# Fitting a minibinder to a winged helix protein

How does a binder grip a surface that mixes oily side chains with polar and charged ones? Covering hydrocarbon releases water, but burying a polar group is costly unless it finds a partner. This is the problem posed by a largely helical site on a winged helix-turn-helix domain-containing protein from Bacteroidales.

Target sequence: MVTFDGITQNLSARQTDILVLLAQSIGQLVPRDEILDTVWGNSSYANSMSLNVQITYLRHILALDTTVKIISIKKKGYILQITS

Starting minibinder, 89 residues: SPEELAIYQKNMIAMDEVASEFTAAIGLLKAGKKSEVAPEDAKSIYDRSAKLVDSYKEMAEKDPDWKEVYEDSVKLHALVKEMRDEVLQ

Predicted structure:
């Protein structure tokens, strides 16, 4: 469970679902299609563009905490990484 | 800044709404149910996708982190235009 009080309050339901899914496999790749199917219910091309927007926004929010990063593996998926 | 994050959030929500509404509309067109896509909805999706292009262009000019998002908004707008034209046909 990841709790960022101010950050959590600024997230949409969609963004919260993305972050929770990534946090279930910290340090491991979560495929794009899995995120799209789980969060959007389908992997349409247009929804994949929305995922790109959501990730970019999440990166800007998470930049406030330098120990947390979303790593993009191009065309494959994302890794939520926590460093110390 | 808090002002920049509010703008990012507003545009992100709008992008998701346009993408989701477009996906539903194109699904209806592919199912042969063109009459179930209201012309005013197709025009609304089109108008909002055009505004997103303008917004992300401005954001990408100030911060290259948004460049790919801008390019995606242009692609989505082109697809939305094709959908709108088919609905209005």
């Amino acid at each position: 469970m990841v709790t960022f009080d101010g950050i959590t309050q600024n997230l949409s339901a969609r963004q919260t679902d993305i972050l929770v899914l990534l946090a279930q496999s910290i340090g491991q790749l979560v495929p794009r299609d899995e995120i799209l199917d789980t969060v959007w219910g389908n992997s349409s091309y247009a929804n994949s563009m929305s995922l790109n927007v959501q990730i970019t926004y999440l990166r800007h929010i998470l930049a406030l905490d330098t120990t947390v990063k979303i790593i993009s593996i191009k065309k494959k998926g994302y890794i939520l990484q926590i460093t110390s | 800044s808090p002002e920049e994050l509010a703008i990012y959030q507003k545009n992100m929500i709008a992008m998701d709404e346009v993408a989701s509404e477009f996906t539903a509309a194109i699904g209806l067109l592919k199912a042969g149910k063109k009459s179930e896509v209201a012309p005013e909805d197709a025009k609304s999706i089109y108008d909002r996708s055009a505004k997103l292009v303008d917004s992300y262009k401005e954001m990408a000019e100030k911060d290259p982190d948004w460049k790919e998002v801008y390019e995606d908004s242009v692609k989505l707008h082109a697809l939305v235009k094709e959908m709108r034209d088919e609905v209005l046909q």

Every structure and binding verdict here comes from computation rather than experiment. Each mutant makes one replacement in the best design so far and is compared with it.

## Valine 69 to leucine

Q: The binder's Val69, in helix 3, rests against the target's Val53 and Thr56. What is the call on leucine: keep, cut or indifferent?

A: Keep; predicted binding improves greatly, making this the best design so far. Leucine holds both contacts and reaches the target's Asn52, probably filling space that valine leaves open. Elsewhere, binder Gln9 gains a hydrogen bond to target Gln15.

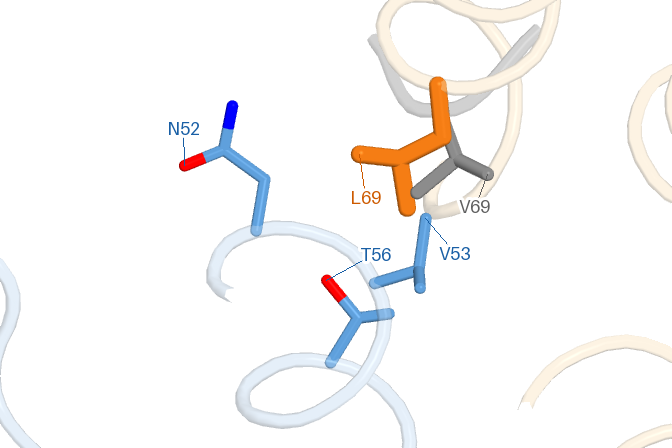
Valine 69 to leucine beside Asn52, Val53 and Thr56, with the old side chain gray, the new one orange and target residues blue. Only one of the repeated predictions is pictured each time, with dashes for its possible hydrogen bonds; a bond that most other predictions lack is treated as absent in the text.

## Threonine 23 to serine

Q: Thr23, in binder helix 1, touches and hydrogen-bonds to Ser44 in a target loop. Does serine favour predicted binding or disfavour it?

A: It disfavours it. The hydrogen bond survives but the packing goes, suggesting that threonine's methyl group contributes to the fit.

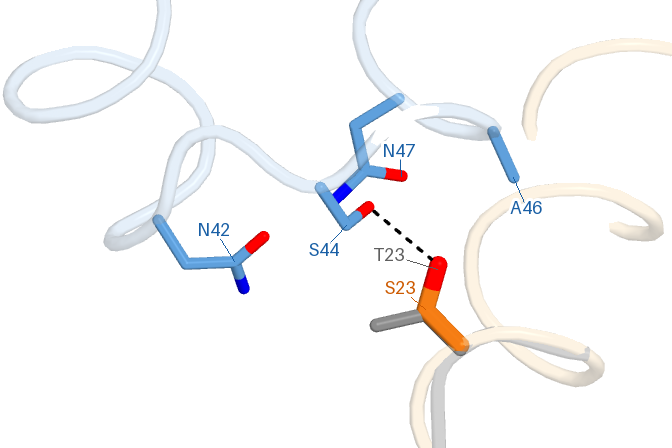
Threonine 23 to serine, with target Asn42, Ser44, Ala46 and Asn47.

## Leucine 5 to phenylalanine

Q: Early in helix 1, the binder's Leu5 lies against the target's His60 and Ile61. How does a phenylalanine mutant fare against the best design so far?

A: About equally in the prediction, so leucine stays. The ring meets the same residues, and its extra bulk seems to add little at this edge of the site.

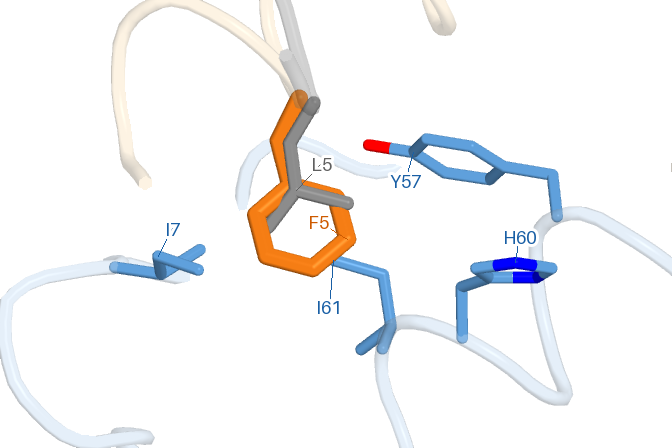
Leucine 5 to phenylalanine, with target Ile7, Tyr57, His60 and Ile61.

## Methionine 12 to phenylalanine

Q: Met12, in binder helix 1, contacts the target's Val53 and Tyr57, while its backbone hydrogen-bonds to Gln54. With phenylalanine, is modelled binding up, down or flat?

A: Flat, and methionine stays. All these interactions persist, although binder Tyr8 loses touch with target Tyr57 and His60. Either hydrophobic side chain apparently covers this patch adequately.

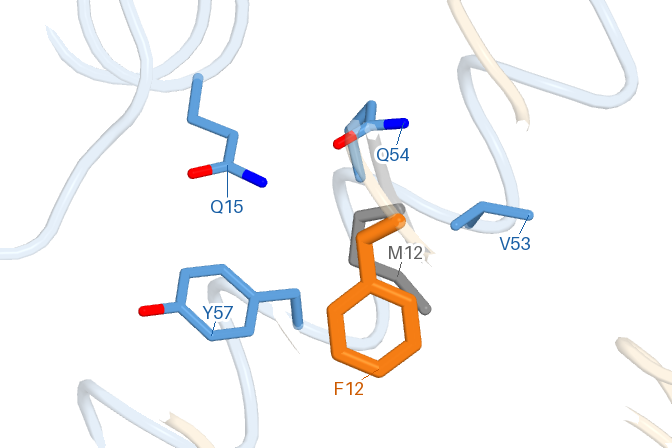
Methionine 12 to phenylalanine, with target Gln15, Val53, Gln54 and Tyr57.

## Tyrosine 56 to proline

Q: The binder's Tyr56 reaches from helix 2 to the target's Val53. Is proline a replacement to keep, cut or shrug at?

A: Cut; predicted binding worsens sharply. Proline makes no lasting target contact. It also lacks the backbone hydrogen that a helix needs for bonding, so it may distort the binder itself.

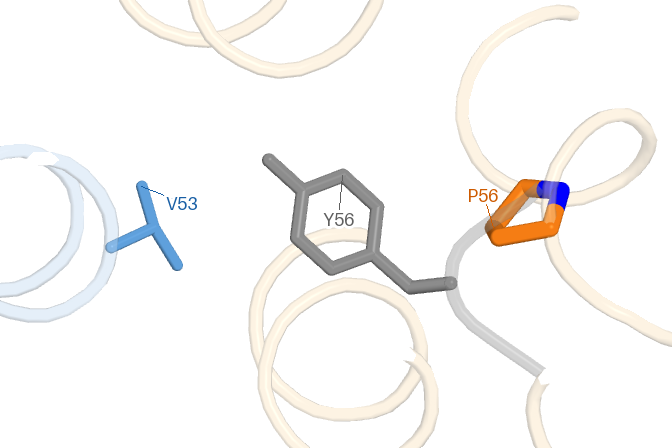
Tyrosine 56 to proline, with target Val53.

## Glutamine 9 to leucine

Q: Gln9, in binder helix 1, lies against the target's Tyr57 and hydrogen-bonds to Gln15 and the backbone of Asn10. Does leucine help or hinder modelled binding?

A: It hinders it severely, and the mutant cannot be placed reliably on the target. Leucine is similar in size but has no amide, which probably leaves those polar groups without a partner.

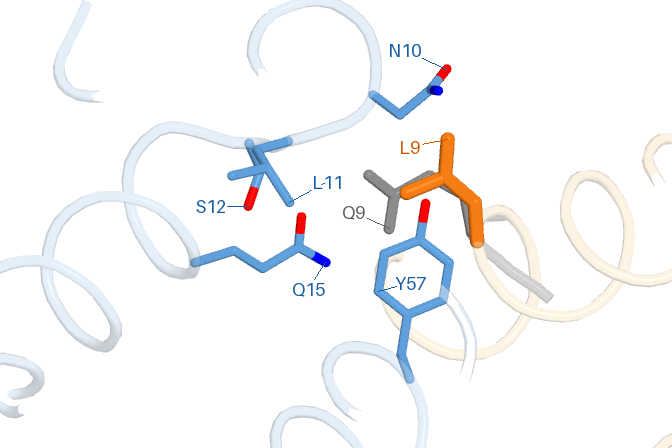
Glutamine 9 to leucine, with target Asn10, Leu11, Ser12, Gln15 and Tyr57.

## Phenylalanine 22 to glycine

Q: Phe22, in binder helix 1, covers the target's Ala46. How does a glycine mutant compare with the best design so far?

A: It is predicted to fare far worse, with no dependable binding arrangement. Glycine removes the hydrophobic cover and tends to loosen helices; either could be responsible.

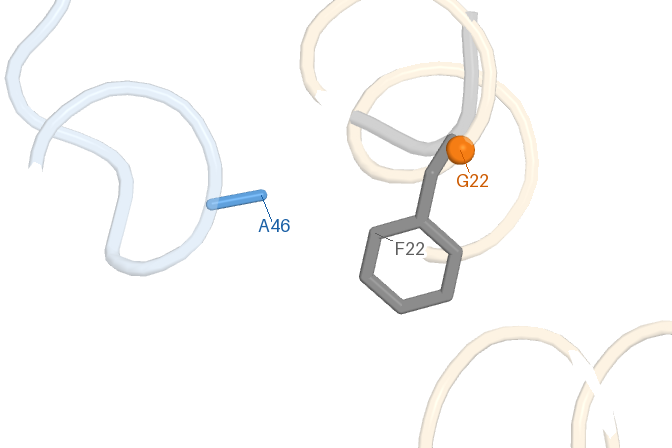
Phenylalanine 22 to glycine, laid onto the earlier design's pose, with target Ala46.

## Tyrosine 56 to tryptophan

Q: Consider again binder Tyr56 and its contact with target Val53. With tryptophan, does expected binding go up, down or stay flat?

A: Far down, and no trustworthy complex emerges. The larger ring may crowd its neighbours. Since proline also does badly, tyrosine's particular shape may support the binder's own fold.

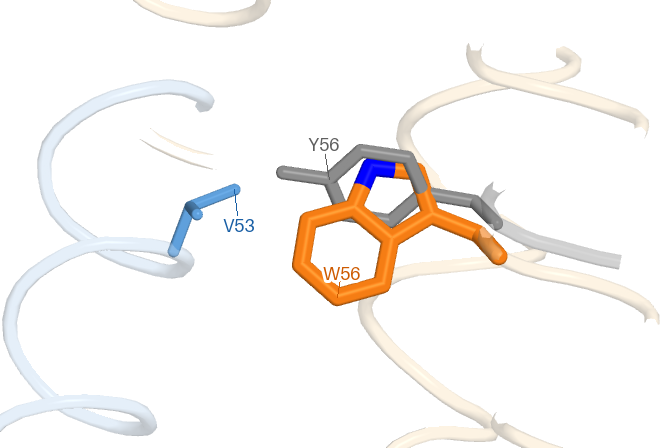
Tyrosine 56 to tryptophan, with target Val53.

## Threonine 23 to glutamine

Q: Binder Thr23 offers target Ser44 both packing and a hydrogen bond. What is the call on glutamine: keep, cut or indifferent?

A: Cut; computed binding falls steeply. Glutamine still touches Ser44 but loses the hydrogen bond, the reverse of serine. Threonine's short, branched shape appears suited to supplying both.

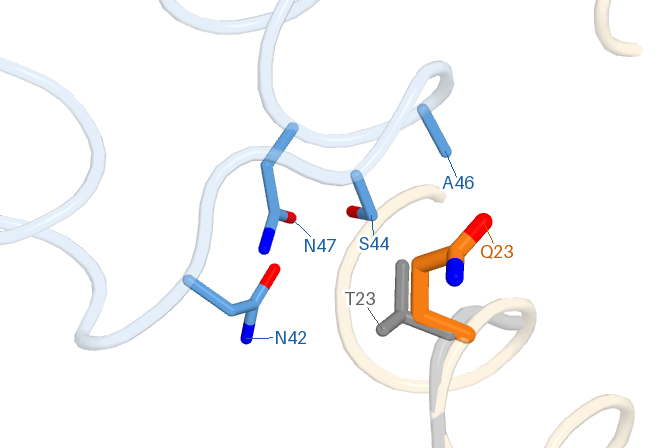
Threonine 23 to glutamine, with target Asn42, Ser44, Ala46 and Asn47.

## Aspartate 16 to serine

Q: Asp16, midway along binder helix 1, forms a salt bridge with the target's Arg14 and hydrogen bonds with Trp40 and Ser50. Does serine favour or disfavour predicted binding?

A: It strongly disfavours it, leaving the binder's placement uncertain. A short, neutral hydroxyl is unlikely to replace a carboxylate that balances a positive charge while accepting hydrogen bonds.

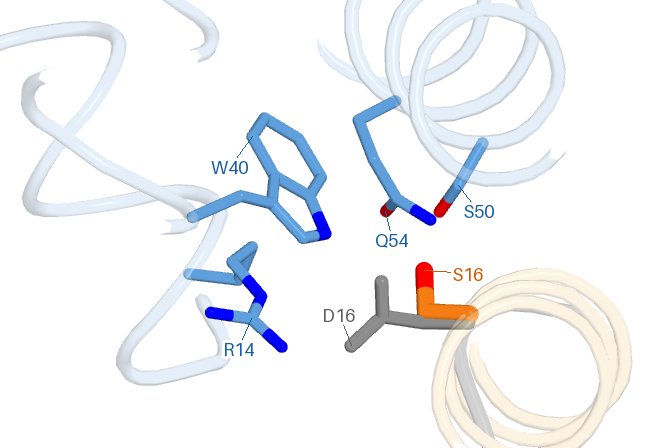
Aspartate 16 to serine, laid onto the earlier design's pose, with target Arg14, Trp40, Ser50 and Gln54.

## Methionine 15 to phenylalanine

Q: Met15, in binder helix 1, sits against the target's Ser50 and Val53. How does a phenylalanine mutant fare?

A: Better in the prediction, and it becomes the best design so far. The ring keeps those contacts and adds the target's Met49, which binder Leu76 now also touches. Broader hydrophobic coverage plausibly outweighs a lost hydrogen bond between binder Asp72 and target Asn52.

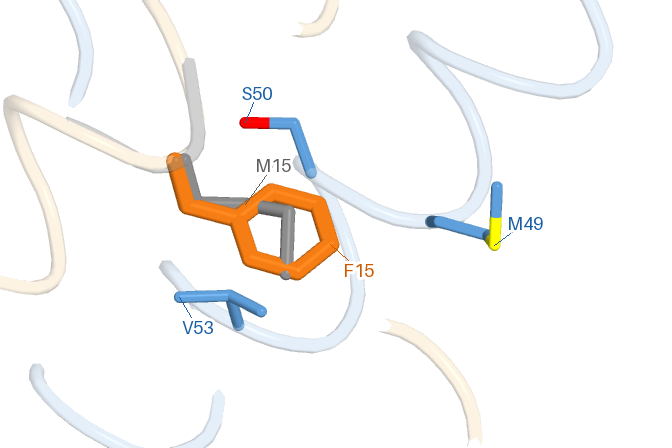
Methionine 15 to phenylalanine, with target Met49, Ser50 and Val53.

## Glutamine 9 to isoleucine

Q: Binder Gln9 still bonds to the target's Asn10 backbone and Gln15, alongside Tyr57. With isoleucine, is predicted binding up, down or flat?

A: Down, by a wide margin. Isoleucine only grazes Asn10 and Tyr57, and its hydrocarbon side chain cannot hydrogen-bond. As with leucine, the missing amide is the likely cause.

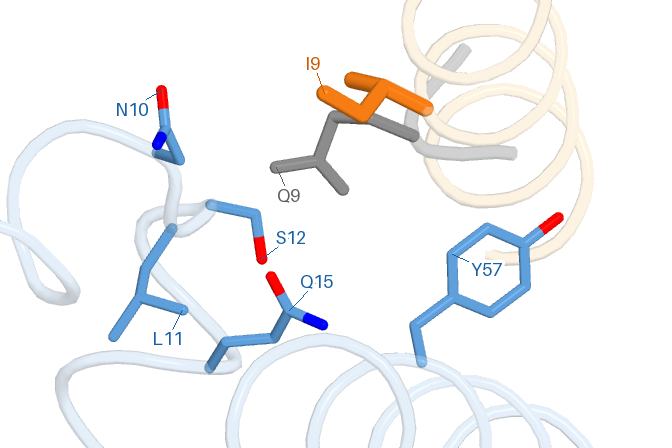
Glutamine 9 to isoleucine, with target Asn10, Leu11, Ser12, Gln15 and Tyr57.

## Tyrosine 8 to histidine

Q: Tyr8, in binder helix 1, leans on the target's Tyr57. Is histidine one to keep, one to cut, or immaterial?

A: Cut; modelled binding is much weaker. Histidine still meets Tyr57, so that contact alone does not explain the drop. The smaller, more polar ring may unsettle its surroundings: binder Gln9 loses its bond to target Gln15, and binder Tyr56 leaves target Val53.

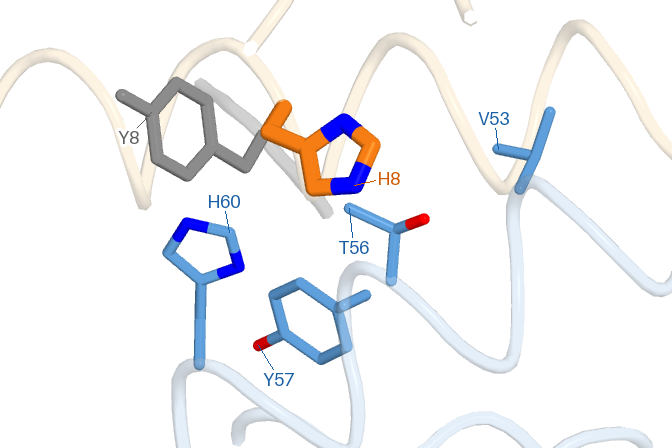
Tyrosine 8 to histidine, with target Val53, Thr56, Tyr57 and His60.

## Alanine 19 to tyrosine

Q: Ala19, in binder helix 1, faces the target's Ala46. Does tyrosine work for or against predicted binding?

A: Heavily against it, and the model finds no convincing way to dock the mutant. Two touching alanines imply closely spaced backbones, probably with no room for a ring.

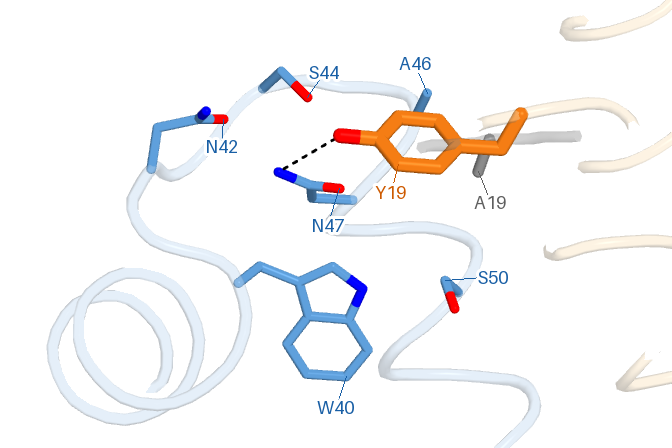
Alanine 19 to tyrosine, with target Trp40, Asn42, Ser44, Ala46, Asn47 and Ser50.

## Serine 20 to threonine

Q: Ser20, in binder helix 1, hydrogen-bonds to the target's Arg14. How does a threonine mutant compare with the best design so far?

A: It is expected to bind about equally, so serine stays. Threonine merely brushes the target's Arg14, Trp40 and Asn47. Serine's bond seems dispensable, perhaps because binder Asp16 already engages the arginine.

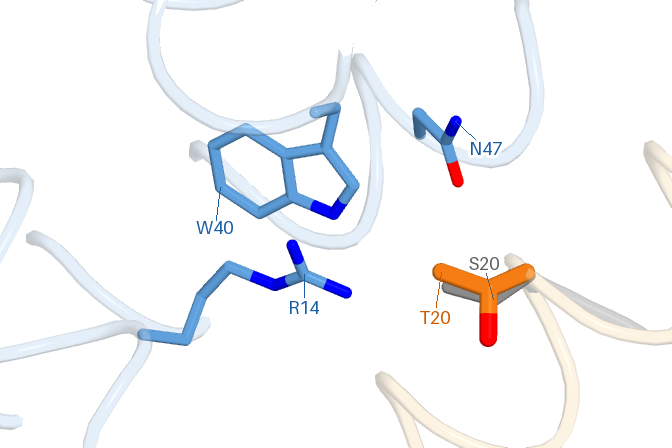
Serine 20 to threonine, with target Arg14, Trp40 and Asn47.

## Aspartate 72 to leucine

Q: Asp72, in binder helix 3, lies against the target's Met49. With leucine, is computed binding up, down or flat?

A: Up, giving a new best design so far. Leucine touches the same methionine, and hydrocarbon probably suits that oily neighbour better than a charge does. The gain comes even though binder Asp65 lets go of target His60, and binder Tyr56 of target Val53.

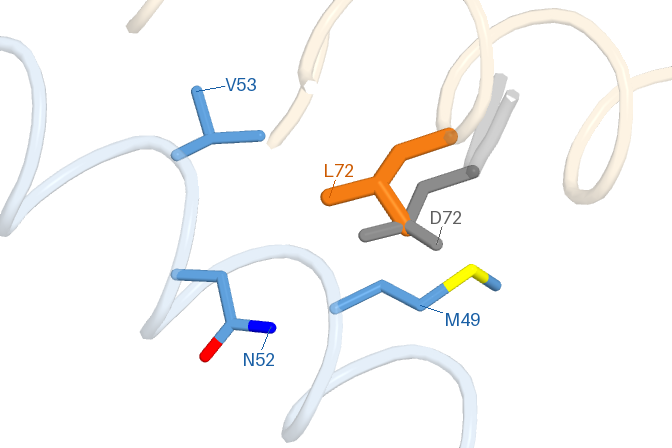
Aspartate 72 to leucine, with target Met49, Asn52 and Val53.

## Methionine 12 to glutamine

Q: Binder Met12 still covers the target's Val53 and Tyr57, with its backbone bonded to Gln54. What is the call on glutamine: keep, cut or indifferent?

A: Cut; predicted binding worsens. Glutamine preserves these contacts, though binder Tyr8 slips off target Tyr57. Since phenylalanine is tolerated here, the likely cost is placing a polar amide on a hydrophobic patch.

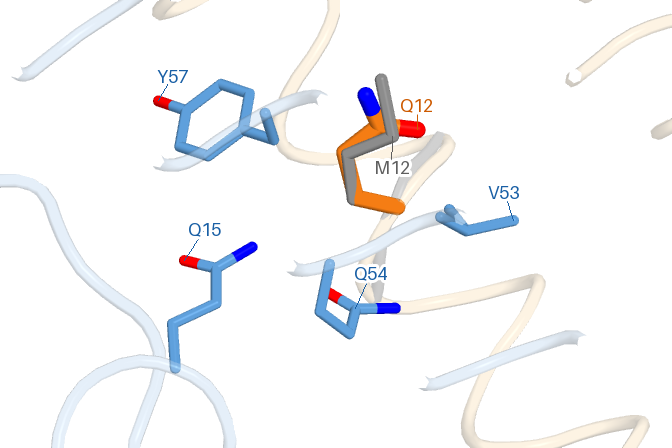
Methionine 12 to glutamine, with target Gln15, Val53, Gln54 and Tyr57.

## What the predictions favour

The best design overall combines valine 69 to leucine, methionine 15 to phenylalanine and aspartate 72 to leucine. Its interface is confidently modelled, and it is predicted to bind far better than the start.

Final sequence: SPEELAIYQKNMIAFDEVASEFTAAIGLLKAGKKSEVAPEDAKSIYDRSAKLVDSYKEMAEKDPDWKELYELSVKLHALVKEMRDEVLQ

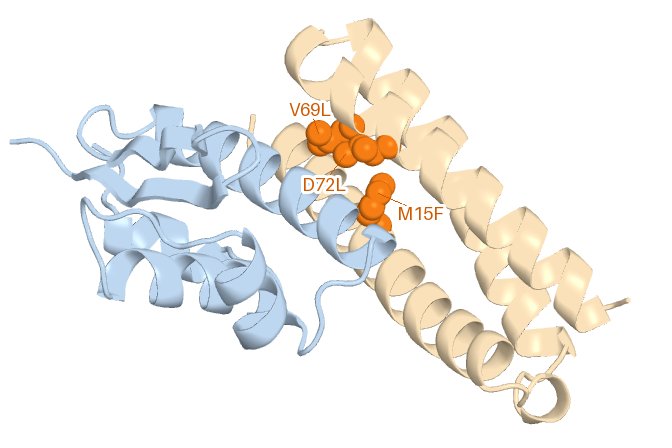
The final complex, with the target pale blue, the binder pale orange and side chains that differ from the start as orange spheres.

The predictions favour hydrophobic cover over the target's Met49, Val53, Thr56 and Tyr57. On the binder, that means phenylalanine at 15, leucine at 69 and 72, and methionine or phenylalanine at 12. Binder Trp66, Leu76 and Leu79 also touch the target, but no mutant tests them.

The polar parts of the site appear to need precise partners: binder Asp16 for target Arg14, Trp40 and Ser50; binder Gln9 for the target's Asn10 backbone and Gln15; and binder Thr23 for target Ser44. Shape seems to matter too, favouring the binder's small Ala19 and its aromatic Tyr8, Phe22 and Tyr56, while positions 5 and 20 tolerate the replacements tried.

The models argue against trading those polar anchors for hydrocarbon or side chains of different reach, putting polar groups on the oily patch, crowding the target's Ala46, and placing glycine or proline where a helix carries an aromatic contact.